Substitutions in a nanobody against a Clostridium ATP-cone protein

The target is an ATP-cone domain-containing protein from Clostridium.

Target sequence: MNVIKKDGSIQNLNIEKIQTSIINASNDINFSLNSSDIKDISNEIITVLNKIRKDNTSTYELVGITIKSLIKLGFRDIAKSYFSHNLI

Starting nanobody, numbered sequentially along the chain: QVQLVESGGGSVQAGGSLRLSCAASGRTSDINSIAWFRQAPGKERENVAVIFLDVDLTYYAESVKGRFTISRDNAKNTVYLQMNSLKPEDTAVYYCAAWSLRFSVTVDDSEFEYWGQGTQVTVSS

Here is the predicted structure of the unmutated complex.
Amino acid sequence: MNVIKKDGSIQNLNIEKIQTSIINASNDINFSLNSSDIKDISNEIITVLNKIRKDNTSTYELVGITIKSLIKLGFRDIAKSYFSHNLI
Amino acid sequence: QVQLVESGGGSVQAGGSLRLSCAASGRTSDINSIAWFRQAPGKERENVAVIFLDVDLTYYAESVKGRFTISRDNAKNTVYLQMNSLKPEDTAVYYCAAWSLRFSVTVDDSEFEYWGQGTQVTVSS
Repeated sequence: MNVIKKDGSIQNLNIEKIQTSIINASNDINFSLNSSDIKDISNEIITVLNKIRKDNTSTYELVGITIKSLIKLGFRDIAKSYFSHNLI
Repeated sequence: QVQLVESGGGSVQAGGSLRLSCAASGRTSDINSIAWFRQAPGKERENVAVIFLDVDLTYYAESVKGRFTISRDNAKNTVYLQMNSLKPEDTAVYYCAAWSLRFSVTVDDSEFEYWGQGTQVTVSS
């Protein structure tokens, strides 16, 4: 699975970078995710990606899937924090 | 194909209010994001507010937080921008824009597929 970046460059999907961004967003609102939560969120993101894409996704799509996965799993406040940090 | 038509622009004194409307027609069922952008003379076009329908979140530029509200009337395929406490620096042409790609979340104007013709907002001192 490849990610097309904003500048048009292509990188392999790195779930650990997404996890780090989620953790940073949770820390900004003084919420600590445990390892089970991070695993559940990561699995939901990968599940959605595998349903809608075969080879490529974009940074914009990946941010949207991450936000929706956070909301689905009950982390709406973290989703709002992640949203504000990853749109700009 | 989607067509966007803005309305509600005009002139107002500083501190006043205006409500912009963006009416969408055509194949609107696939629209994922609807946004307001603005461009003042001599400046680059900037995002003002976005409603992300798929994730049910709204975004506001820092310069308008607390003063502007984006909302949607689902029955009419219309998005509104309520602009309160207007300042002279809000003077600009306001554009409605839409994007159909599912799950995509952006404020970058280069990623929006459909654009209205714009409506002028003028705020005098």

All structures and binding changes here are computed predictions, and none is confirmed by measurement.

1. Changing Asp56 to Val, Phe103 to Ser and Val105 to Ala pushes predicted binding downward. In the starting design, the first template, CDR2 Asp56 makes a backbone hydrogen bond with target Arg76, while in CDR3 Phe103 lies against target Ile65 and Lys68, and Val105 against target Phe83 and Leu87. The variant cannot be placed reliably, perhaps because both CDR3 side chains lose hydrophobic bulk.

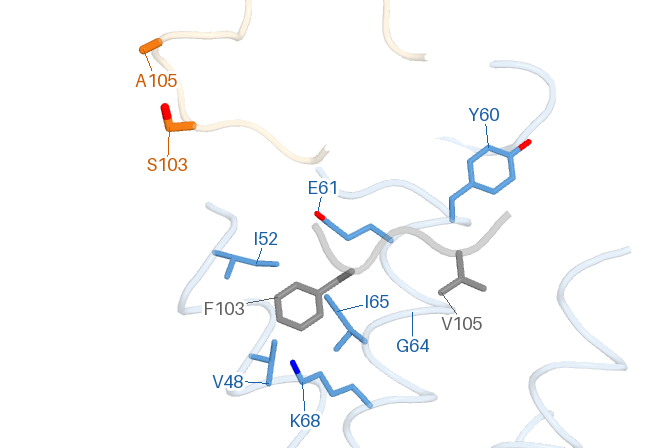
Phe103 to Ser and Val105 to Ala overlaid on the template pose near target Tyr60, Ile65 and Lys68, with old side chains gray, new ones orange and target residues blue. The close-ups each come from a single predicted structure, whose polar contacts are dashed; the text counts only contacts that most of the models share.

2. In the variant with Asp54 to His and Val55 to Ile, predicted recognition of the target is poorer. In the template, CDR2 Asp54 forms a salt bridge with target Lys68, and Val55 touches target Ile67 and Lys68. Histidine removes the negative charge, a plausible cost, but the new pose is too uncertain to interpret.

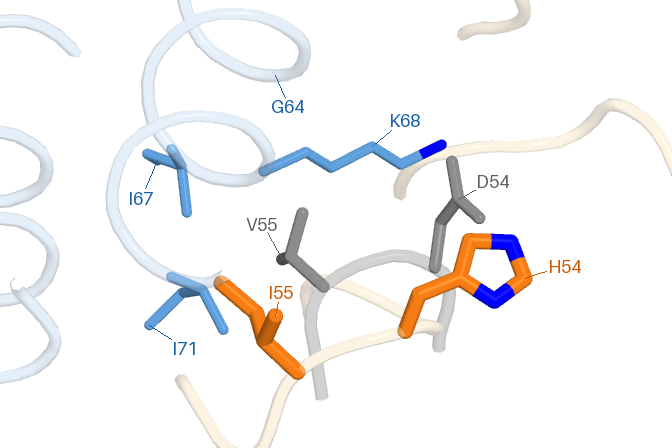
Asp54 to His and Val55 to Ile near target Ile67 and Lys68.

3. Once Asp54 to Glu, Leu57 to Met and Ser104 to Phe are introduced, the modelled interaction strengthens. Glu54 trades the salt bridge for a backbone hydrogen bond with target Lys68. Leu57 touches only target Phe83, whereas flexible Met57 also reaches Ile67, Ala79 and Lys80. Phe104 adds target Glu61 to the existing Tyr60 contact. Broader packing may explain the gain, and all three substitutions enter the template.

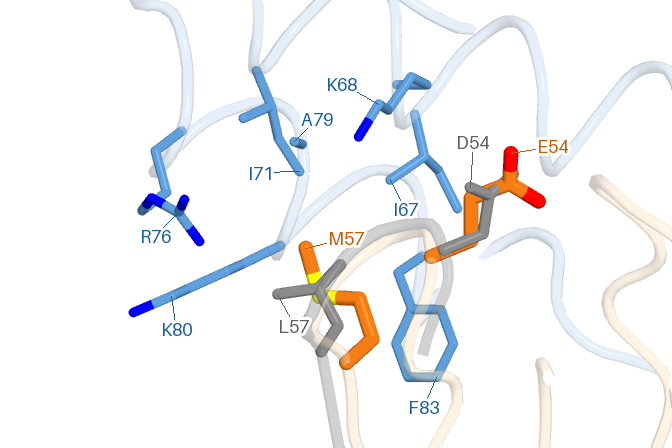
Asp54 to Glu and Leu57 to Met near target Lys68, Ala79, Lys80 and Phe83.

4. With Glu54 to Tyr and Val55 to Tyr, the computed association deteriorates. Tyr54 rests against target Lys68 without the hydrogen bond. Tyr55 keeps valine's contacts, adds target Lys68 and hydrogen-bonds to the target's Gly64 backbone. These additions may not repay the loss of an acid beside the lysine.

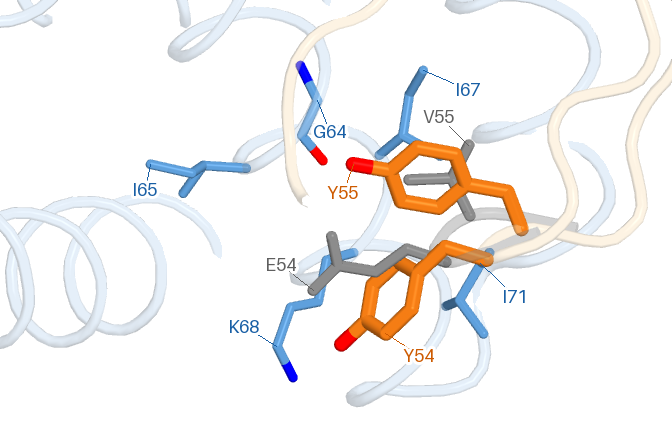
Glu54 to Tyr and Val55 to Tyr near target Gly64, Ile67 and Lys68.

5. Changing Phe103 to Met and Thr106 to Glu is predicted to hurt binding severely. The template's Phe103 ring spans target Val48, Glu61, Gly64, Ile65 and Lys68, and Thr106 touches target Tyr60. No dependable pose emerges. Methionine may fill the ring's space poorly, or the new charge may be unwelcome.

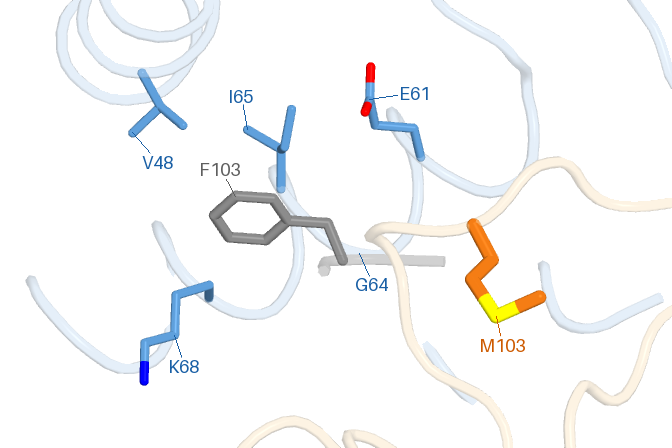
Phe103 to Met overlaid on the template pose near target Val48, Ile65 and Lys68.

6. The variant with Arg102 to Ser and Phe103 to Arg is expected to bind far less tightly than the template. Arg102 only grazes target Glu61, so suspicion falls on Arg103, which would bring positive charge to a largely nonpolar patch beside target Lys68. The pose is too uncertain to check this.

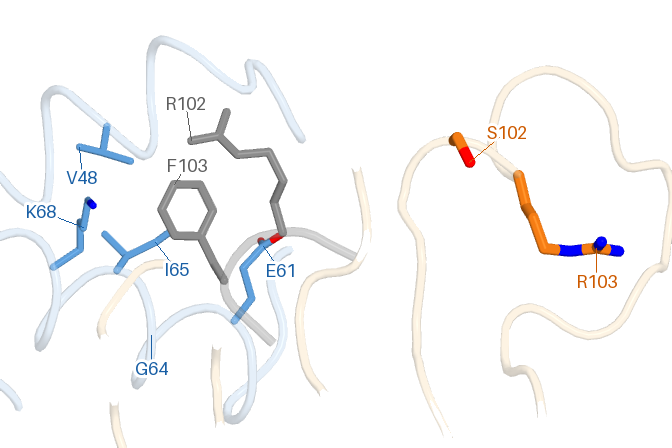
Arg102 to Ser and Phe103 to Arg overlaid on the template pose near target Glu61, Ile65 and Lys68.

7. Changing Leu101 to Arg pushes predicted binding sharply upward. Neither side chain touches the target consistently, but nearby Phe103 gains contact with target Ile52 and a backbone-to-backbone hydrogen bond with target Gly64. The effect therefore seems indirect, perhaps through the shape of CDR3. Arg101 is carried forward.

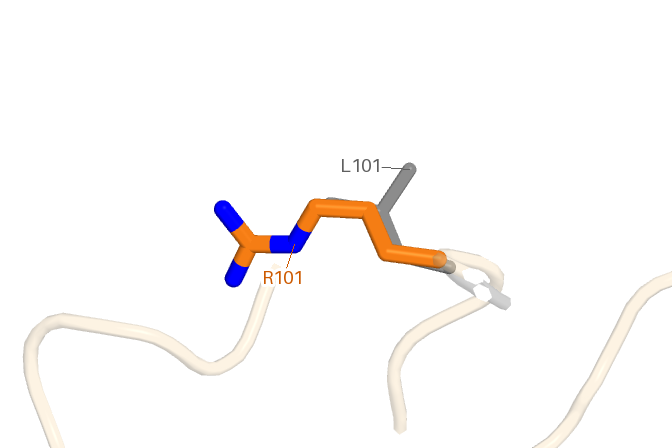
Leu101 to Arg, with no target residue close enough to draw.

8. In the variant with Phe52 to Leu, Arg102 to Tyr and Phe103 to Glu, predicted recognition is much poorer. Two contacting rings disappear: CDR2 Phe52 from target Phe83 and Leu87, and Phe103 from the patch around target Val48, Ile52 and Ile65. Burying glutamate there would probably be costly, though no reliable pose is found.

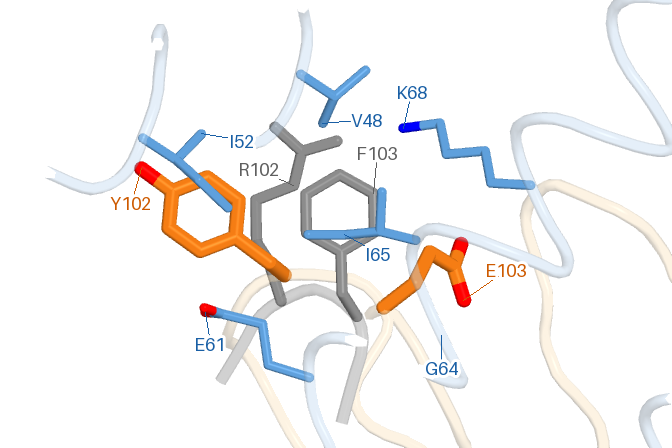
Arg102 to Tyr and Phe103 to Glu near target Val48, Ile52, Ile65 and Lys68.

9. Once Met57 to Val and Asp108 to Leu are introduced, the modelled interaction weakens greatly. Short, branched Val57 retains only target Phe83 of methionine's contacts. In CDR3, Leu108 cannot make aspartate's hydrogen bond to target Tyr60, and binder Glu111 loses that ring too. Either substitution could be responsible.

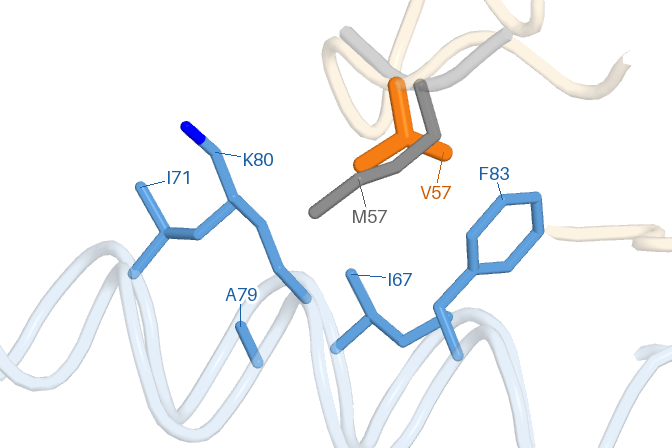
Met57 to Val near target Ile67, Ala79, Lys80 and Phe83.

10. With Val107 to Thr and Asp109 to Glu, the computed association improves. Thr107 touches target Leu87 just as valine does, and position 109 has no stable contact before or after. Binder Val55 gains target Lys68 and Asp108 settles against target Tyr60, while Val55 and Phe103 lose target Gly64. These mixed shifts offer no clear explanation. Both substitutions join the template.

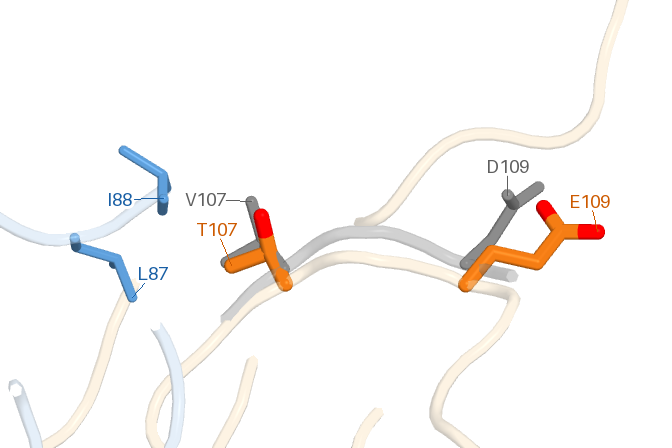
Val107 to Thr and Asp109 to Glu near target Leu87 and Ile88.

11. Changing Val55 to Trp and Asp56 to Trp is predicted to hurt binding badly. Trp55 extends valine's contacts to target Gly64, Ile71 and Arg76. Trp56, however, forfeits aspartate's salt bridge and hydrogen bond with that arginine and finds no lasting partner. Binder Val105 also loses target Gly64 and Ile67, suggesting that the added bulk disturbs the fit.

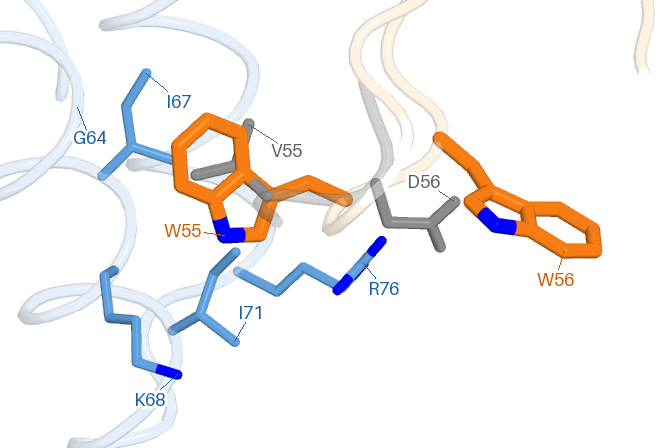
Val55 to Trp and Asp56 to Trp near target Ile67, Ile71 and Arg76.

12. The Val55 to Tyr variant is expected to bind less tightly than the template. Tyrosine again hydrogen-bonds to the target's Gly64 backbone and also reaches target Ile71. Yet binder Asp56 loses its salt bridge, Val105 its contact with target Gly64, and Thr106 its hydrogen bond to target Ile88. Tested alone, a large ring here appears to cost its neighbors more than it adds.

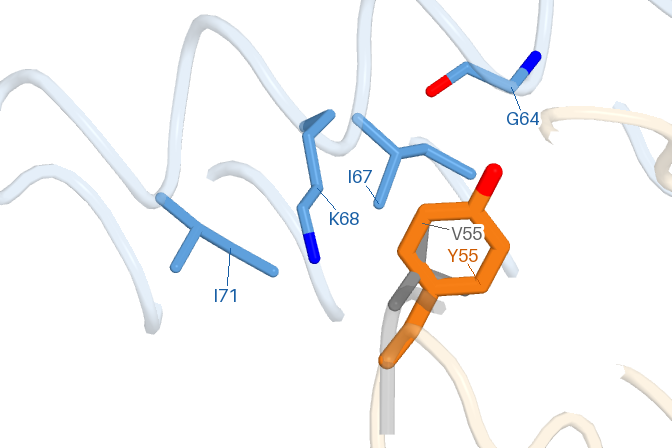
Val55 to Tyr near target Gly64, Ile67, Lys68 and Ile71.

13. Changing Asp56 to Asn, Phe103 to Ile and Phe104 to Tyr pushes predicted binding steeply downward. Neutral Asn56 lets go of target Arg76. Ile103 touches target Glu61, Gly64, Ile65 and Lys68 but falls short of Val48 and Ile52. Tyr104 adds a hydrogen bond to target Ser58, apparently too little to compensate.

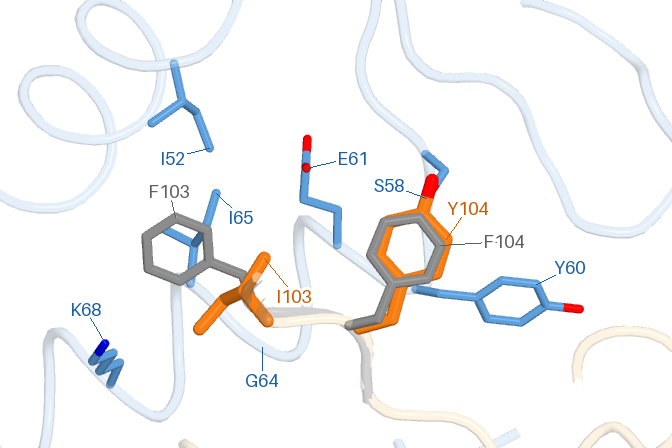
Phe103 to Ile and Phe104 to Tyr near target Ile52, Ser58, Tyr60 and Ile65.

14. In the variant with Phe103 to Met and Phe104 to Asn, predicted recognition is far poorer. Met103 keeps target Ile65 and Lys68 but, like isoleucine, misses Val48 and Ile52. Asn104 keeps target Tyr60 and loses Glu61. Hydrophobicity alone seems insufficient at 103, although the loss of the second ring may contribute.

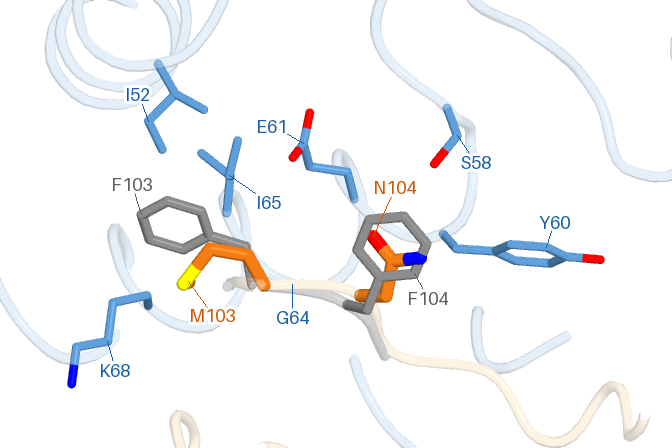
Phe103 to Met and Phe104 to Asn near target Ile52, Tyr60, Glu61 and Ile65.

15. Once Asn32 to Gly is introduced in CDR1, the modelled interaction weakens. Neither residue holds any contact with the target. Binder Glu54 gains a salt bridge with target Lys68 and Asp108 stops packing against target Tyr60, which leaves the decline largely unexplained.

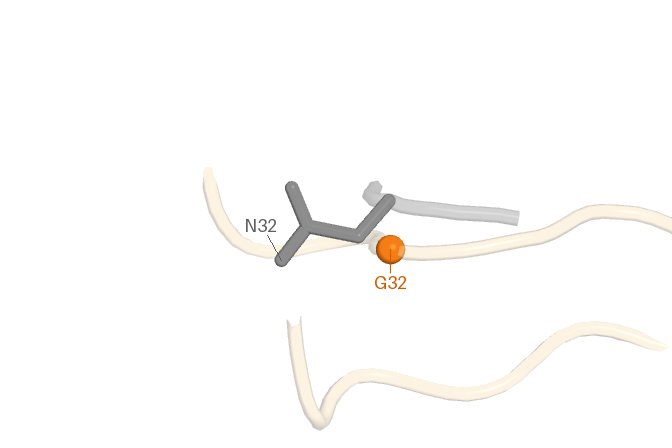
Asn32 to Gly, with no target residue close enough to draw.

16. With Met57 to Lys, Arg102 to Pro and Phe104 to His, the computed association deteriorates markedly. Lys57 loses target Ala79 and Lys80, possibly repelled by the latter. Pro102 remains marginal at the interface but may constrain CDR3. His104 keeps the ring's contacts and hydrogen-bonds to target Ser58, again without rescuing the variant.

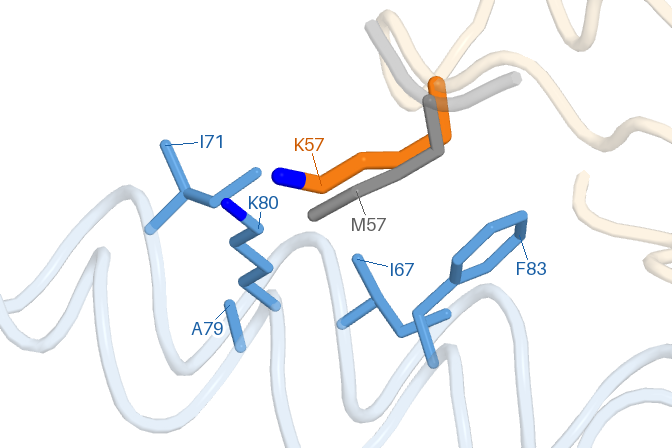
Met57 to Lys near target Ala79, Lys80 and Phe83.

17. Changing Glu54 to Gln and Val105 to Leu is predicted to hurt binding greatly. Gln54 keeps the backbone hydrogen bond with target Lys68 but lacks the charge. Leu105 loses valine's backbone pairing with target Tyr60 and its contacts with target Val63 and Ile67. The longer side chain may lift the loop from its seat.

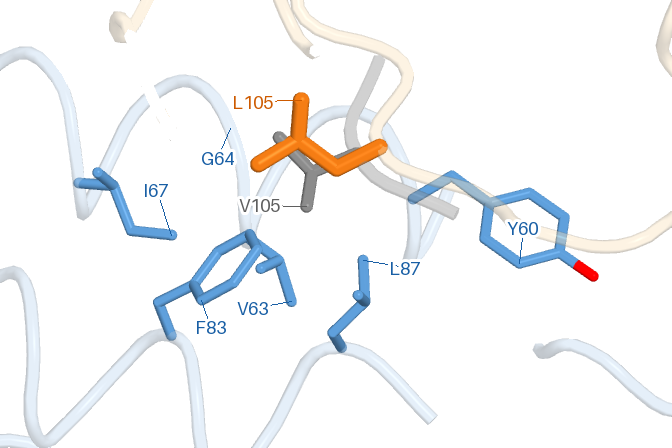
Val105 to Leu near target Tyr60, Val63, Ile67 and Phe83.

18. The variant with Asn32 to Gly and Trp99 to Asp is expected to bind more tightly than the template. Neither position has a stable target contact before or after. Binder Glu54 gains the Lys68 salt bridge, Phe103 reaches target Gly64 and Phe104 reaches target Ser58, while a few other contacts lapse. Since Gly32 alone is unfavorable in variant 15, the gain points to Asp99, by itself or with Gly32. Both are carried forward.

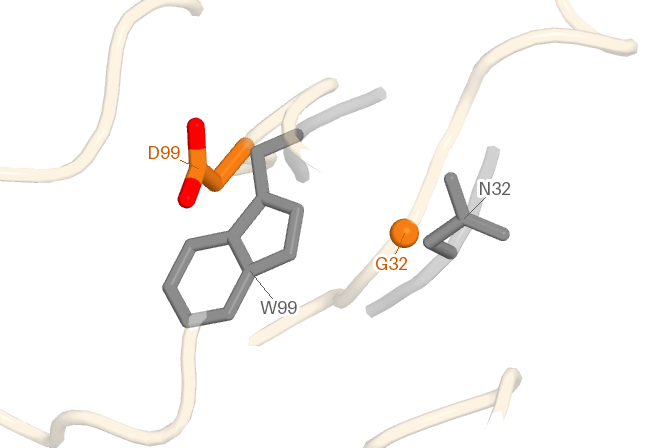
Asn32 to Gly and Trp99 to Asp, with no target residue close enough to draw.

19. Changing Val105 to Ile and Glu111 to Asp pushes predicted binding downward. Ile105 preserves valine's backbone pairing and contacts, and adds target Leu87. Shorter Asp111 hardly reaches target Tyr60, and binder Asp108 loses its hydrogen bond to it. A looser hold on this tyrosine is a plausible cause.

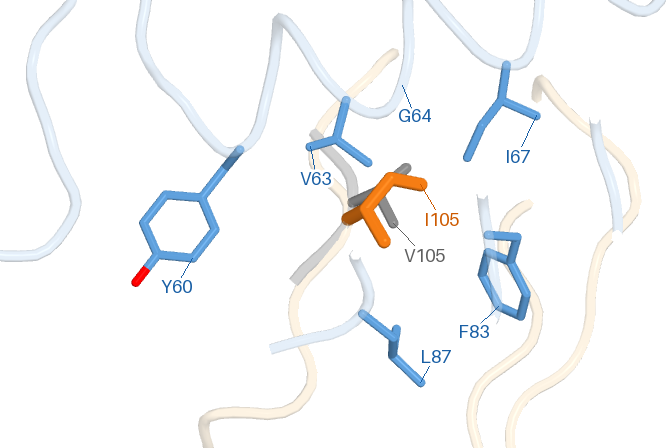
Val105 to Ile near target Tyr60, Val63, Phe83 and Leu87.

Variant 18 is the best design, with a confidently modelled interface and much stronger predicted binding than the start.

Final sequence: QVQLVESGGGSVQAGGSLRLSCAASGRTSDIGSIAWFRQAPGKERENVAVIFLEVDMTYYAESVKGRFTISRDNAKNTVYLQMNSLKPEDTAVYYCAADSRRFFVTTDESEFEYWGQGTQVTVSS

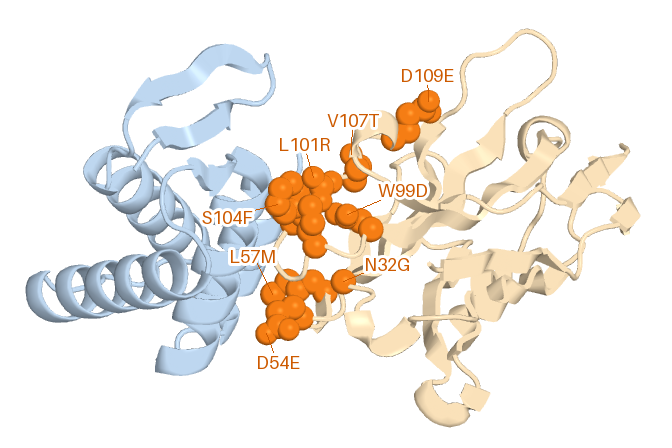
The final complex, with the target pale blue, the binder pale orange and side chains that differ from the start as orange spheres.

In CDR3, the predictions favor Phe103 reaching target Val48, Ile52 and Ile65, Phe104 against target Tyr60 and Glu61, and compact Val105 pairing its backbone with target Tyr60. Binder Thr106, Asp108 and Glu111 also surround that tyrosine. In CDR2, they favor an acid at 54 beside target Lys68, a small hydrophobe at 55, Asp56 near target Arg76, and a long nonpolar Met57 across target Ala79, Lys80 and Phe83. Binder Phe52, Tyr59 and Thr107 cover target Leu87. Away from direct contact, Arg101 is favored, as is Asp99 alongside Gly32.

Most of these preferences are inferred from combined substitutions. With that caution, the predictions argue against replacing Phe103, placing large rings at 55, shortening or charging 57, enlarging 105 and removing the acids at 54, 56 or 108. An extra contact is worth little if it displaces those around it.